The starting design was an antibody Fv directed at a bacterial DUF488 domain-containing protein. Its heavy chain (HC) supplied most of the interface through all three CDRs, while its light chain (LC) contributed through CDR-L3. Every structure and binding effect described here was predicted by computation, not measured.

Target sequence: MSREARIRVARIYDDVEPDDGQRVLVDRIWPRGIRKDDPRVGIWCKGVAPSTELRQWYHHQPERFDEFAARYEAELSGSAALAELHTLAQGGVVTLVTATREVAGSHVAVLANLLKAR

Starting design, numbered sequentially along each chain: VH: QVQLVQSGAEVKKPGASVKVSCKAFGYSFTVYDLHWVRQAPGQGLEWVGWINPDDGLANYAQKFQGRVTMTRDTSISTAYMELSRLRSDDTAVYYCARLIGNSPNPGNPPYWGQGTMVTVSS VL: DIQMTQSPSSVSASVGDRVTIACRASQSLKGALNWYQQRPGKAPQLLIYAASKLESGVPSRFSGSGSGTDFTLTINSLQPEDFATYYCQQSLRRNLTFGGGTKLEIK

Folding the sequences together gives this model.
Amino acid sequence: MSREARIRVARIYDDVEPDDGQRVLVDRIWPRGIRKDDPRVGIWCKGVAPSTELRQWYHHQPERFDEFAARYEAELSGSAALAELHTLAQGGVVTLVTATREVAGSHVAVLANLLKAR
Amino acid sequence: QVQLVQSGAEVKKPGASVKVSCKAFGYSFTVYDLHWVRQAPGQGLEWVGWINPDDGLANYAQKFQGRVTMTRDTSISTAYMELSRLRSDDTAVYYCARLIGNSPNPGNPPYWGQGTMVTVSS
Amino acid sequence: DIQMTQSPSSVSASVGDRVTIACRASQSLKGALNWYQQRPGKAPQLLIYAASKLESGVPSRFSGSGSGTDFTLTINSLQPEDFATYYCQQSLRRNLTFGGGTKLEIK
């Protein structure tokens, strides 16, 4: 399995797929309407989520995405939580899960690219 | 590498409480739930509950609601399970464990503590 | 919570025998079922995850099968070290549950 094929993304509200491998919720705040024992969560790794300050600055403004990605990558420098995600990705498929509606313009897109790269 | 090290054996009288500790080594403590599982002598494994060490949220098996409290101290990577109003049928080995959830991955195998024997007798 | 029923509760067998242990769940697990081996005085050790996948280092004489609600663990050609207690465990829900166990004894 190629490294790119090991990293998947999904919304928390979508059904679990058989090939999702380890699902990891990467939002800072627990998703609305999701029970604590919901099978769709997997593990909750909120430590990789962007800081509140960075998320508020970005405010889903697409023209800011490149700067958001750079600042988010800087926040993740030396992150133990990110190191755990790398370990999981070495062992098999990881599905990054979020409540965010616009996945392509979110922290999940940045995180997926980081994990695919190494 | 990953290791879960539990506190030592306890002998308690009925009505007392016990608090078992579980110190984690070799991984980022706050990323993974910790589970507590007990086993009475000669009996099967019984799930007690889980705790999310990042925010301290816990959920318990119905049988233990109102008698068990799970906590943690992230500064020393240690989880705790306290069981109150002990009775003789609480005599068991209590394990902490980092267990496989609904999304198995070879990079996330289970890890068990060595177990803590809690004996409740008059 | 998901109820797990394991049968038989005990089995007597000889070295070289083939043994099958059954596990039934009260609702579909969609393959989220694990098998553990426990030797006396030790913590459980994972044998099978995701119903049928062998954990690293587990001998190939162990196999798991099933989906939905009905699962089996099969041990082909029993070895002396296989005399232990076996547990199924659902992992569909974060609130885990175990089967009642099957004690495999030497005949």

CDR-H1 rested against a helical surface of the target formed by Ala80, Ala81 and Glu84. CDR-H2 covered target Lys36, Trp44 and Lys46, and CDR-L3 met the target loop from Lys36 to Pro39. CDR-H3 made hydrogen bonds around target Gln22, Pro39 and Leu88, mostly to backbone atoms.

The first candidate changed LC Arg93 to Glu, at a CDR-L3 position that lay against target Pro39. It was predicted to bind far worse, and the starting design remained the incumbent, the best design so far. No reliable bound arrangement emerged. Charge repulsion was a plausible cause, since the mutation put a carboxylate near a target loop carrying Asp37 and Asp38.

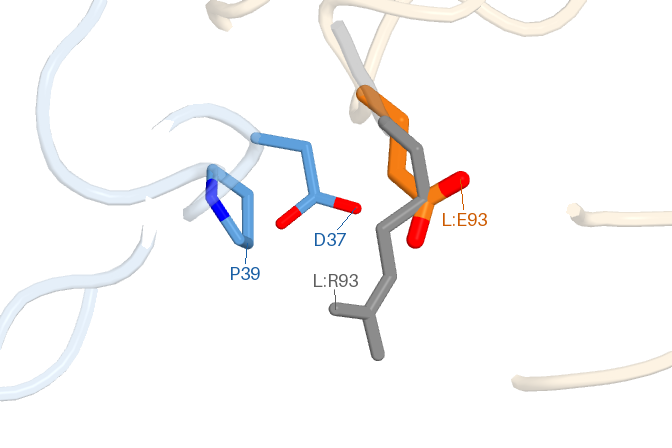
LC Arg93 to Glu, with the old side chain in gray, the new one in orange, and target Asp37 and Pro39 in blue. In every panel, a dashed line is a polar contact in that particular model; the discussion ignores those that don't recur across predictions.

In CDR-H1, HC Tyr27 to Asn replaced a residue that only grazed target Glu84. The modelled interaction became much weaker, and the Fv could not be placed with confidence. So slight a contact did not explain the loss. The aromatic ring may instead have supported the shape of CDR-H1, holding its neighbors against the helix.

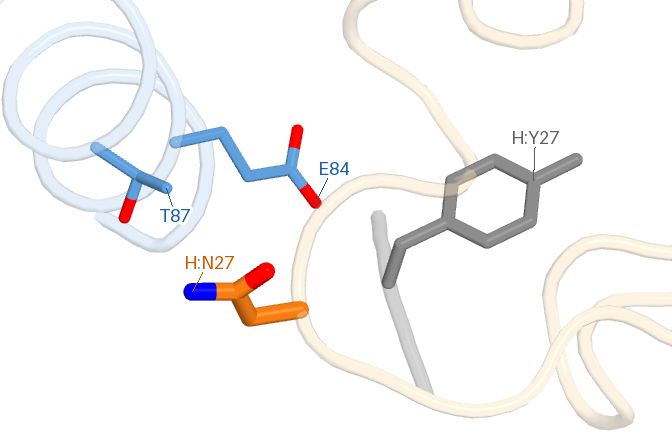
HC Tyr27 to Asn, with target Glu84 and Thr87.

The next mutation was HC Trp50 to Asp, in CDR-H2, where the indole lay against target Lys36. By the model, this candidate was far less likely to bind, and it had no well-defined pose. An acid might seem a natural partner for lysine, but lysine also has a long hydrocarbon stem. A broad ring can cover that stem, as a short aspartate probably could not.

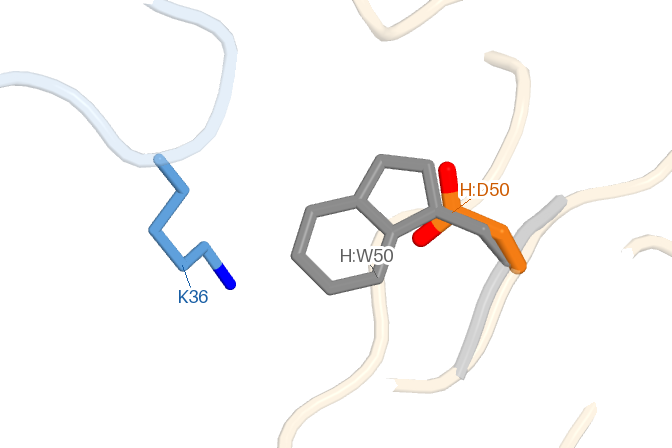
HC Trp50 to Asp, overlaid on the earlier design's pose beside target Lys36.

HC Ser28 to Thr altered a CDR-H1 residue that touched target Ala80 and Glu84 and hydrogen-bonded to the latter through its own backbone. The mutation was predicted to be advantageous, and this candidate became the incumbent. Threonine kept those contacts and added hydrogen bonds to Glu84 and the Ala80 backbone, while HC Tyr32 gained contact with target Leu88. The extra methyl group probably restricted the side chain's rotation, helping to point its hydroxyl at the helix.

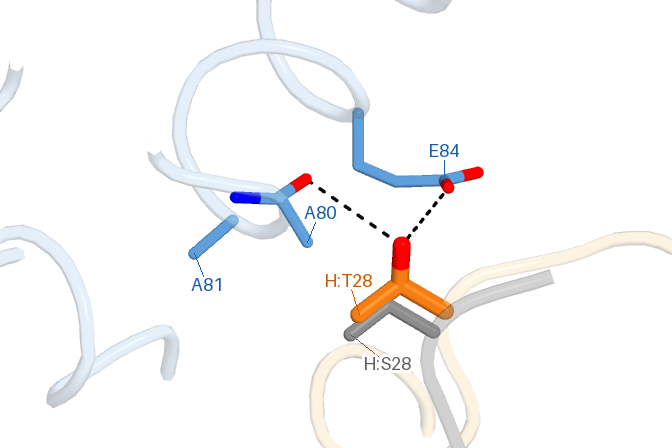
HC Ser28 to Thr, with target Ala80, Ala81 and Glu84.

On that background came HC Leu57 to Met, at a CDR-H2 position in contact with target Lys36. The candidate was predicted to bind more tightly and was carried forward. Methionine still met Lys36 but also reached target Trp30 and Trp44. Its longer, unbranched side chain likely fitted this surface better, and its polarizable sulfur is well suited to aromatic neighbors.

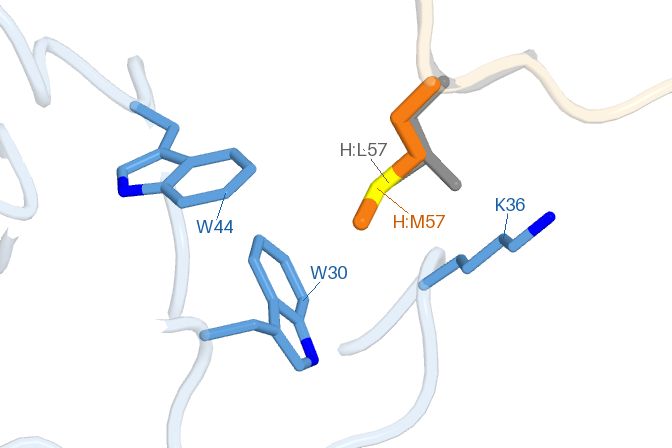
HC Leu57 to Met, with target Trp30, Lys36 and Trp44.

HC Thr28 to Arg revisited the position now hydrogen-bonded to target Ala80 and Glu84. This was predicted to be severely damaging, leaving no dependable pose, so threonine stayed. Although arginine could in principle pair with Glu84, the site appeared to favor a small hydroxyl-bearing residue close to the helix over a long, charged one.

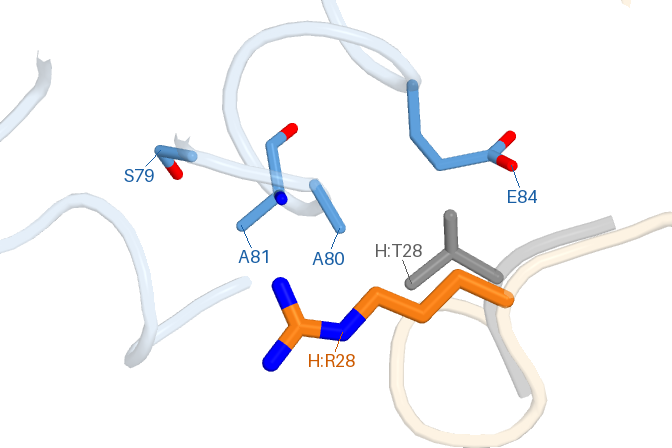
HC Thr28 to Arg, with target Ser79, Ala80, Ala81 and Glu84.

Farther along CDR-H1, HC Val31 to Tyr enlarged a side chain nestled among target Cys45, Ala81 and Glu84. Predicted binding was far weaker than the incumbent's, and valine was retained. The complex was too uncertain for new contacts to be assigned, but a space suited to valine probably lacked room for a phenol ring.

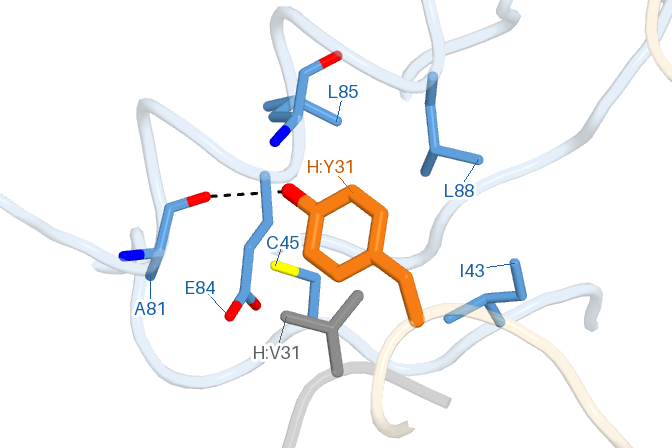
HC Val31 to Tyr, with target Ile43, Cys45, Ala81, Glu84, Leu85 and Leu88.

In CDR-H3, HC Gly107 to Glu added a side chain where glycine had only brushed target Leu88 and Gly91. The modelled interaction grew stronger, making this the new incumbent. Glutamate settled against target Thr87 and Leu88, and contacts shifted along the CDR. HC Asn105 and Pro106 gained contact with target Gly91, while Asn105 lost its contact with target Gln22 and its hydrogen bond to the target Gly92 backbone. HC Ser103 exchanged a hydrogen bond to the target backbone at Gln22 for one at Gly21. No salt bridge appeared, so the benefit more likely came from added packing and loop adjustment than from charge.

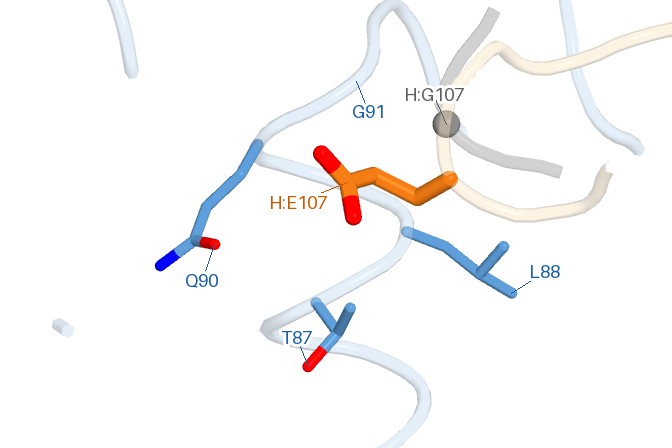
HC Gly107 to Glu, with target Thr87, Leu88, Gln90 and Gly91.

The next candidate combined HC Asp54 to Ser with HC Asn105 to Gly. In CDR-H2, the aspartate had touched target Lys46 and hydrogen-bonded to the backbone of target Gly47. In CDR-H3, the asparagine had lain against target Leu88 and Gly91, bonding to the Leu88 backbone. The pair was predicted to bind much worse, gave no trustworthy pose and was dropped. Losing an acid beside lysine could have mattered, as could removing an amide and loosening CDR-H3, but the two effects could not be separated.

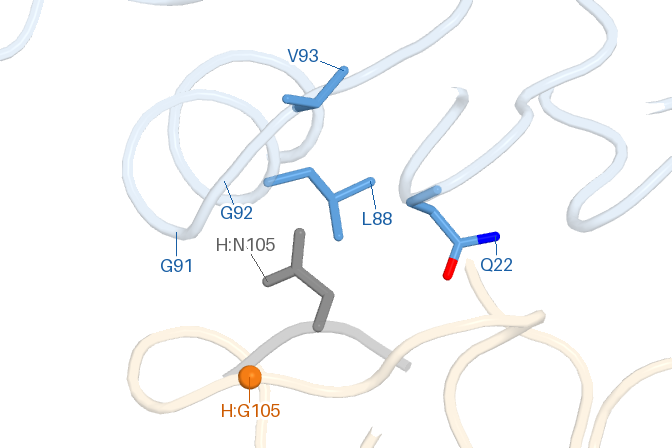
HC Asn105 to Gly, with target Gln22, Leu88, Gly91, Gly92 and Val93.

HC Val31 to Tyr was then tested on the incumbent carrying HC Glu107, in which valine still contacted target Cys45, Ala81 and Glu84. Once more the model made binding far less likely and gave no settled placement. The change in CDR-H3 had apparently done nothing to relieve the suspected crowding.

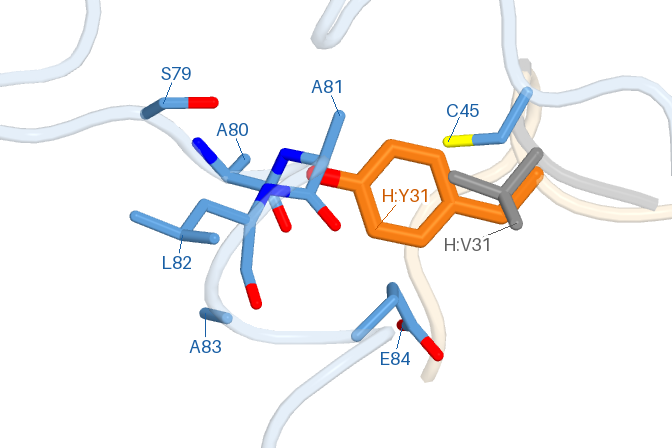
HC Val31 to Tyr, overlaid on the earlier design's pose with target Cys45 and Ser79 through Glu84.

HC Asp54 to Arg reversed the charge of the residue that met target Lys46 and the Gly47 backbone. The candidate was predicted to bind far more weakly, so aspartate remained. No clear pose was obtained, but a bulky cation would be expected to repel Lys46 and disturb the backbone hydrogen bond. This suggested a preference for an acid here, without establishing what serine alone would have done.

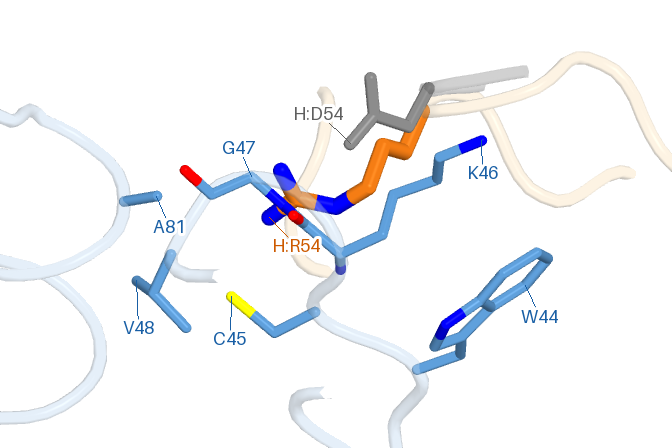
HC Asp54 to Arg, overlaid on the earlier design's pose with target Trp44 through Val48 and Ala81.

Another candidate paired HC Glu107 to Asn with LC Leu92 to Tyr. The glutamate had rested on target Thr87 and Leu88, and the CDR-L3 leucine on target Pro39. Together the mutations were predicted to be advantageous, and both entered the incumbent. Asparagine touched target Thr87 and Gly91 and hydrogen-bonded to the Thr87 backbone, while tyrosine kept the Pro39 contact. HC Ser103 gained a hydrogen bond from its backbone to target Gln22, and HC Asn105 traded contact with Gly91 for contact with Gln22. An amide can donate to a backbone carbonyl, and aromatic rings sit well against proline, so either mutation or both may have helped.

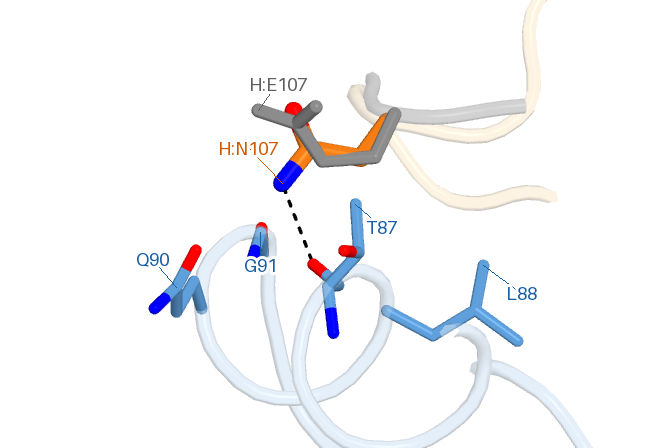
HC Glu107 to Asn, with target Thr87, Leu88, Gln90 and Gly91.

LC Arg93 to Asn changed a residue that by now touched both target Asp37 and Pro39. It was predicted to be tolerated, with binding about the same, and the incumbent kept its arginine. Asparagine preserved both contacts. Elsewhere, LC Asn95 gained a hydrogen bond to Asp37 and HC Asn105 lost contact with target Gln22. A positive charge thus seemed dispensable, suggesting that the earlier glutamate had suffered mainly from its negative charge.

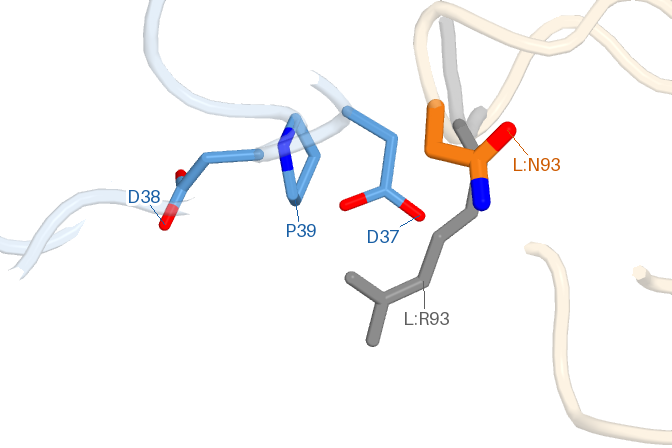
LC Arg93 to Asn, with target Asp37, Asp38 and Pro39.

HC Trp50 to Gln put a neutral amide in place of the ring against target Lys36. The modelled interaction weakened greatly, and tryptophan was kept. Glutamine made no consistent contact with the target, and HC Asn107 no longer rested against target Thr87, although LC Arg94 picked up target Asp38. With both an acid and an amide faring poorly here, the likeliest common cause was the missing aromatic bulk.

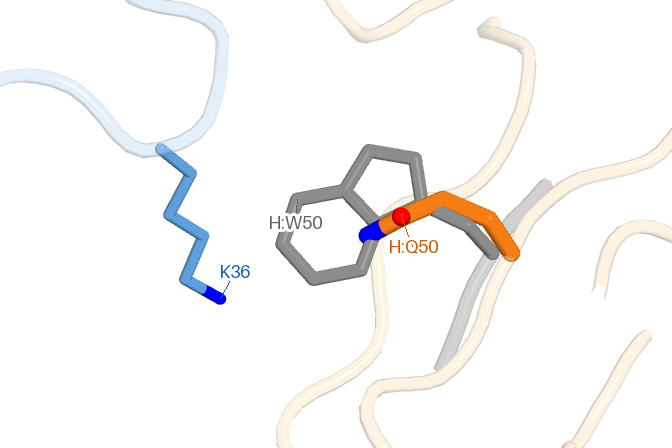
HC Trp50 to Gln, with target Lys36.

The best design overall differed from the start by HC Ser28 to Thr, HC Leu57 to Met, HC Gly107 to Asn and LC Leu92 to Tyr. It was predicted to bind far better than the starting design, with a confidently modelled interface.

Final design: VH: QVQLVQSGAEVKKPGASVKVSCKAFGYTFTVYDLHWVRQAPGQGLEWVGWINPDDGMANYAQKFQGRVTMTRDTSISTAYMELSRLRSDDTAVYYCARLIGNSPNPNNPPYWGQGTMVTVSS VL: DIQMTQSPSSVSASVGDRVTIACRASQSLKGALNWYQQRPGKAPQLLIYAASKLESGVPSRFSGSGSGTDFTLTINSLQPEDFATYYCQQSYRRNLTFGGGTKLEIK

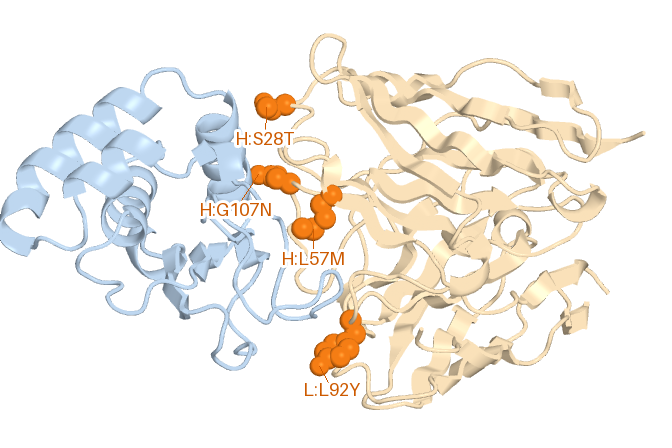
The whole final complex, with the target in pale blue, the binder in pale orange and the side chains that differ from the start as orange spheres.

Against the target's Ala80 to Glu84 surface, the predictions favored compact side chains: threonine at HC 28 for hydrogen bonding and valine at HC 31 for close packing, with tyrosine retained at HC 27. Around target Trp30, Lys36 and Trp44, they favored the broad ring of HC Trp50 and the flexible reach of HC Met57, with HC Asp54 beside target Lys46. Near target Thr87 and Leu88, they preferred a side chain to glycine at HC 107. The best combination had asparagine there and tyrosine at LC 92, although those two were only assessed together. LC 93 accepted arginine or a neutral amide. The changes to avoid, by the model, were bulky residues at HC 28 or 31, smaller polar replacements for the rings at HC 27 or 50, arginine at HC 54, the joint loss of HC Asp54 and Asn105, and an acid at LC 93 facing the target's acidic loop.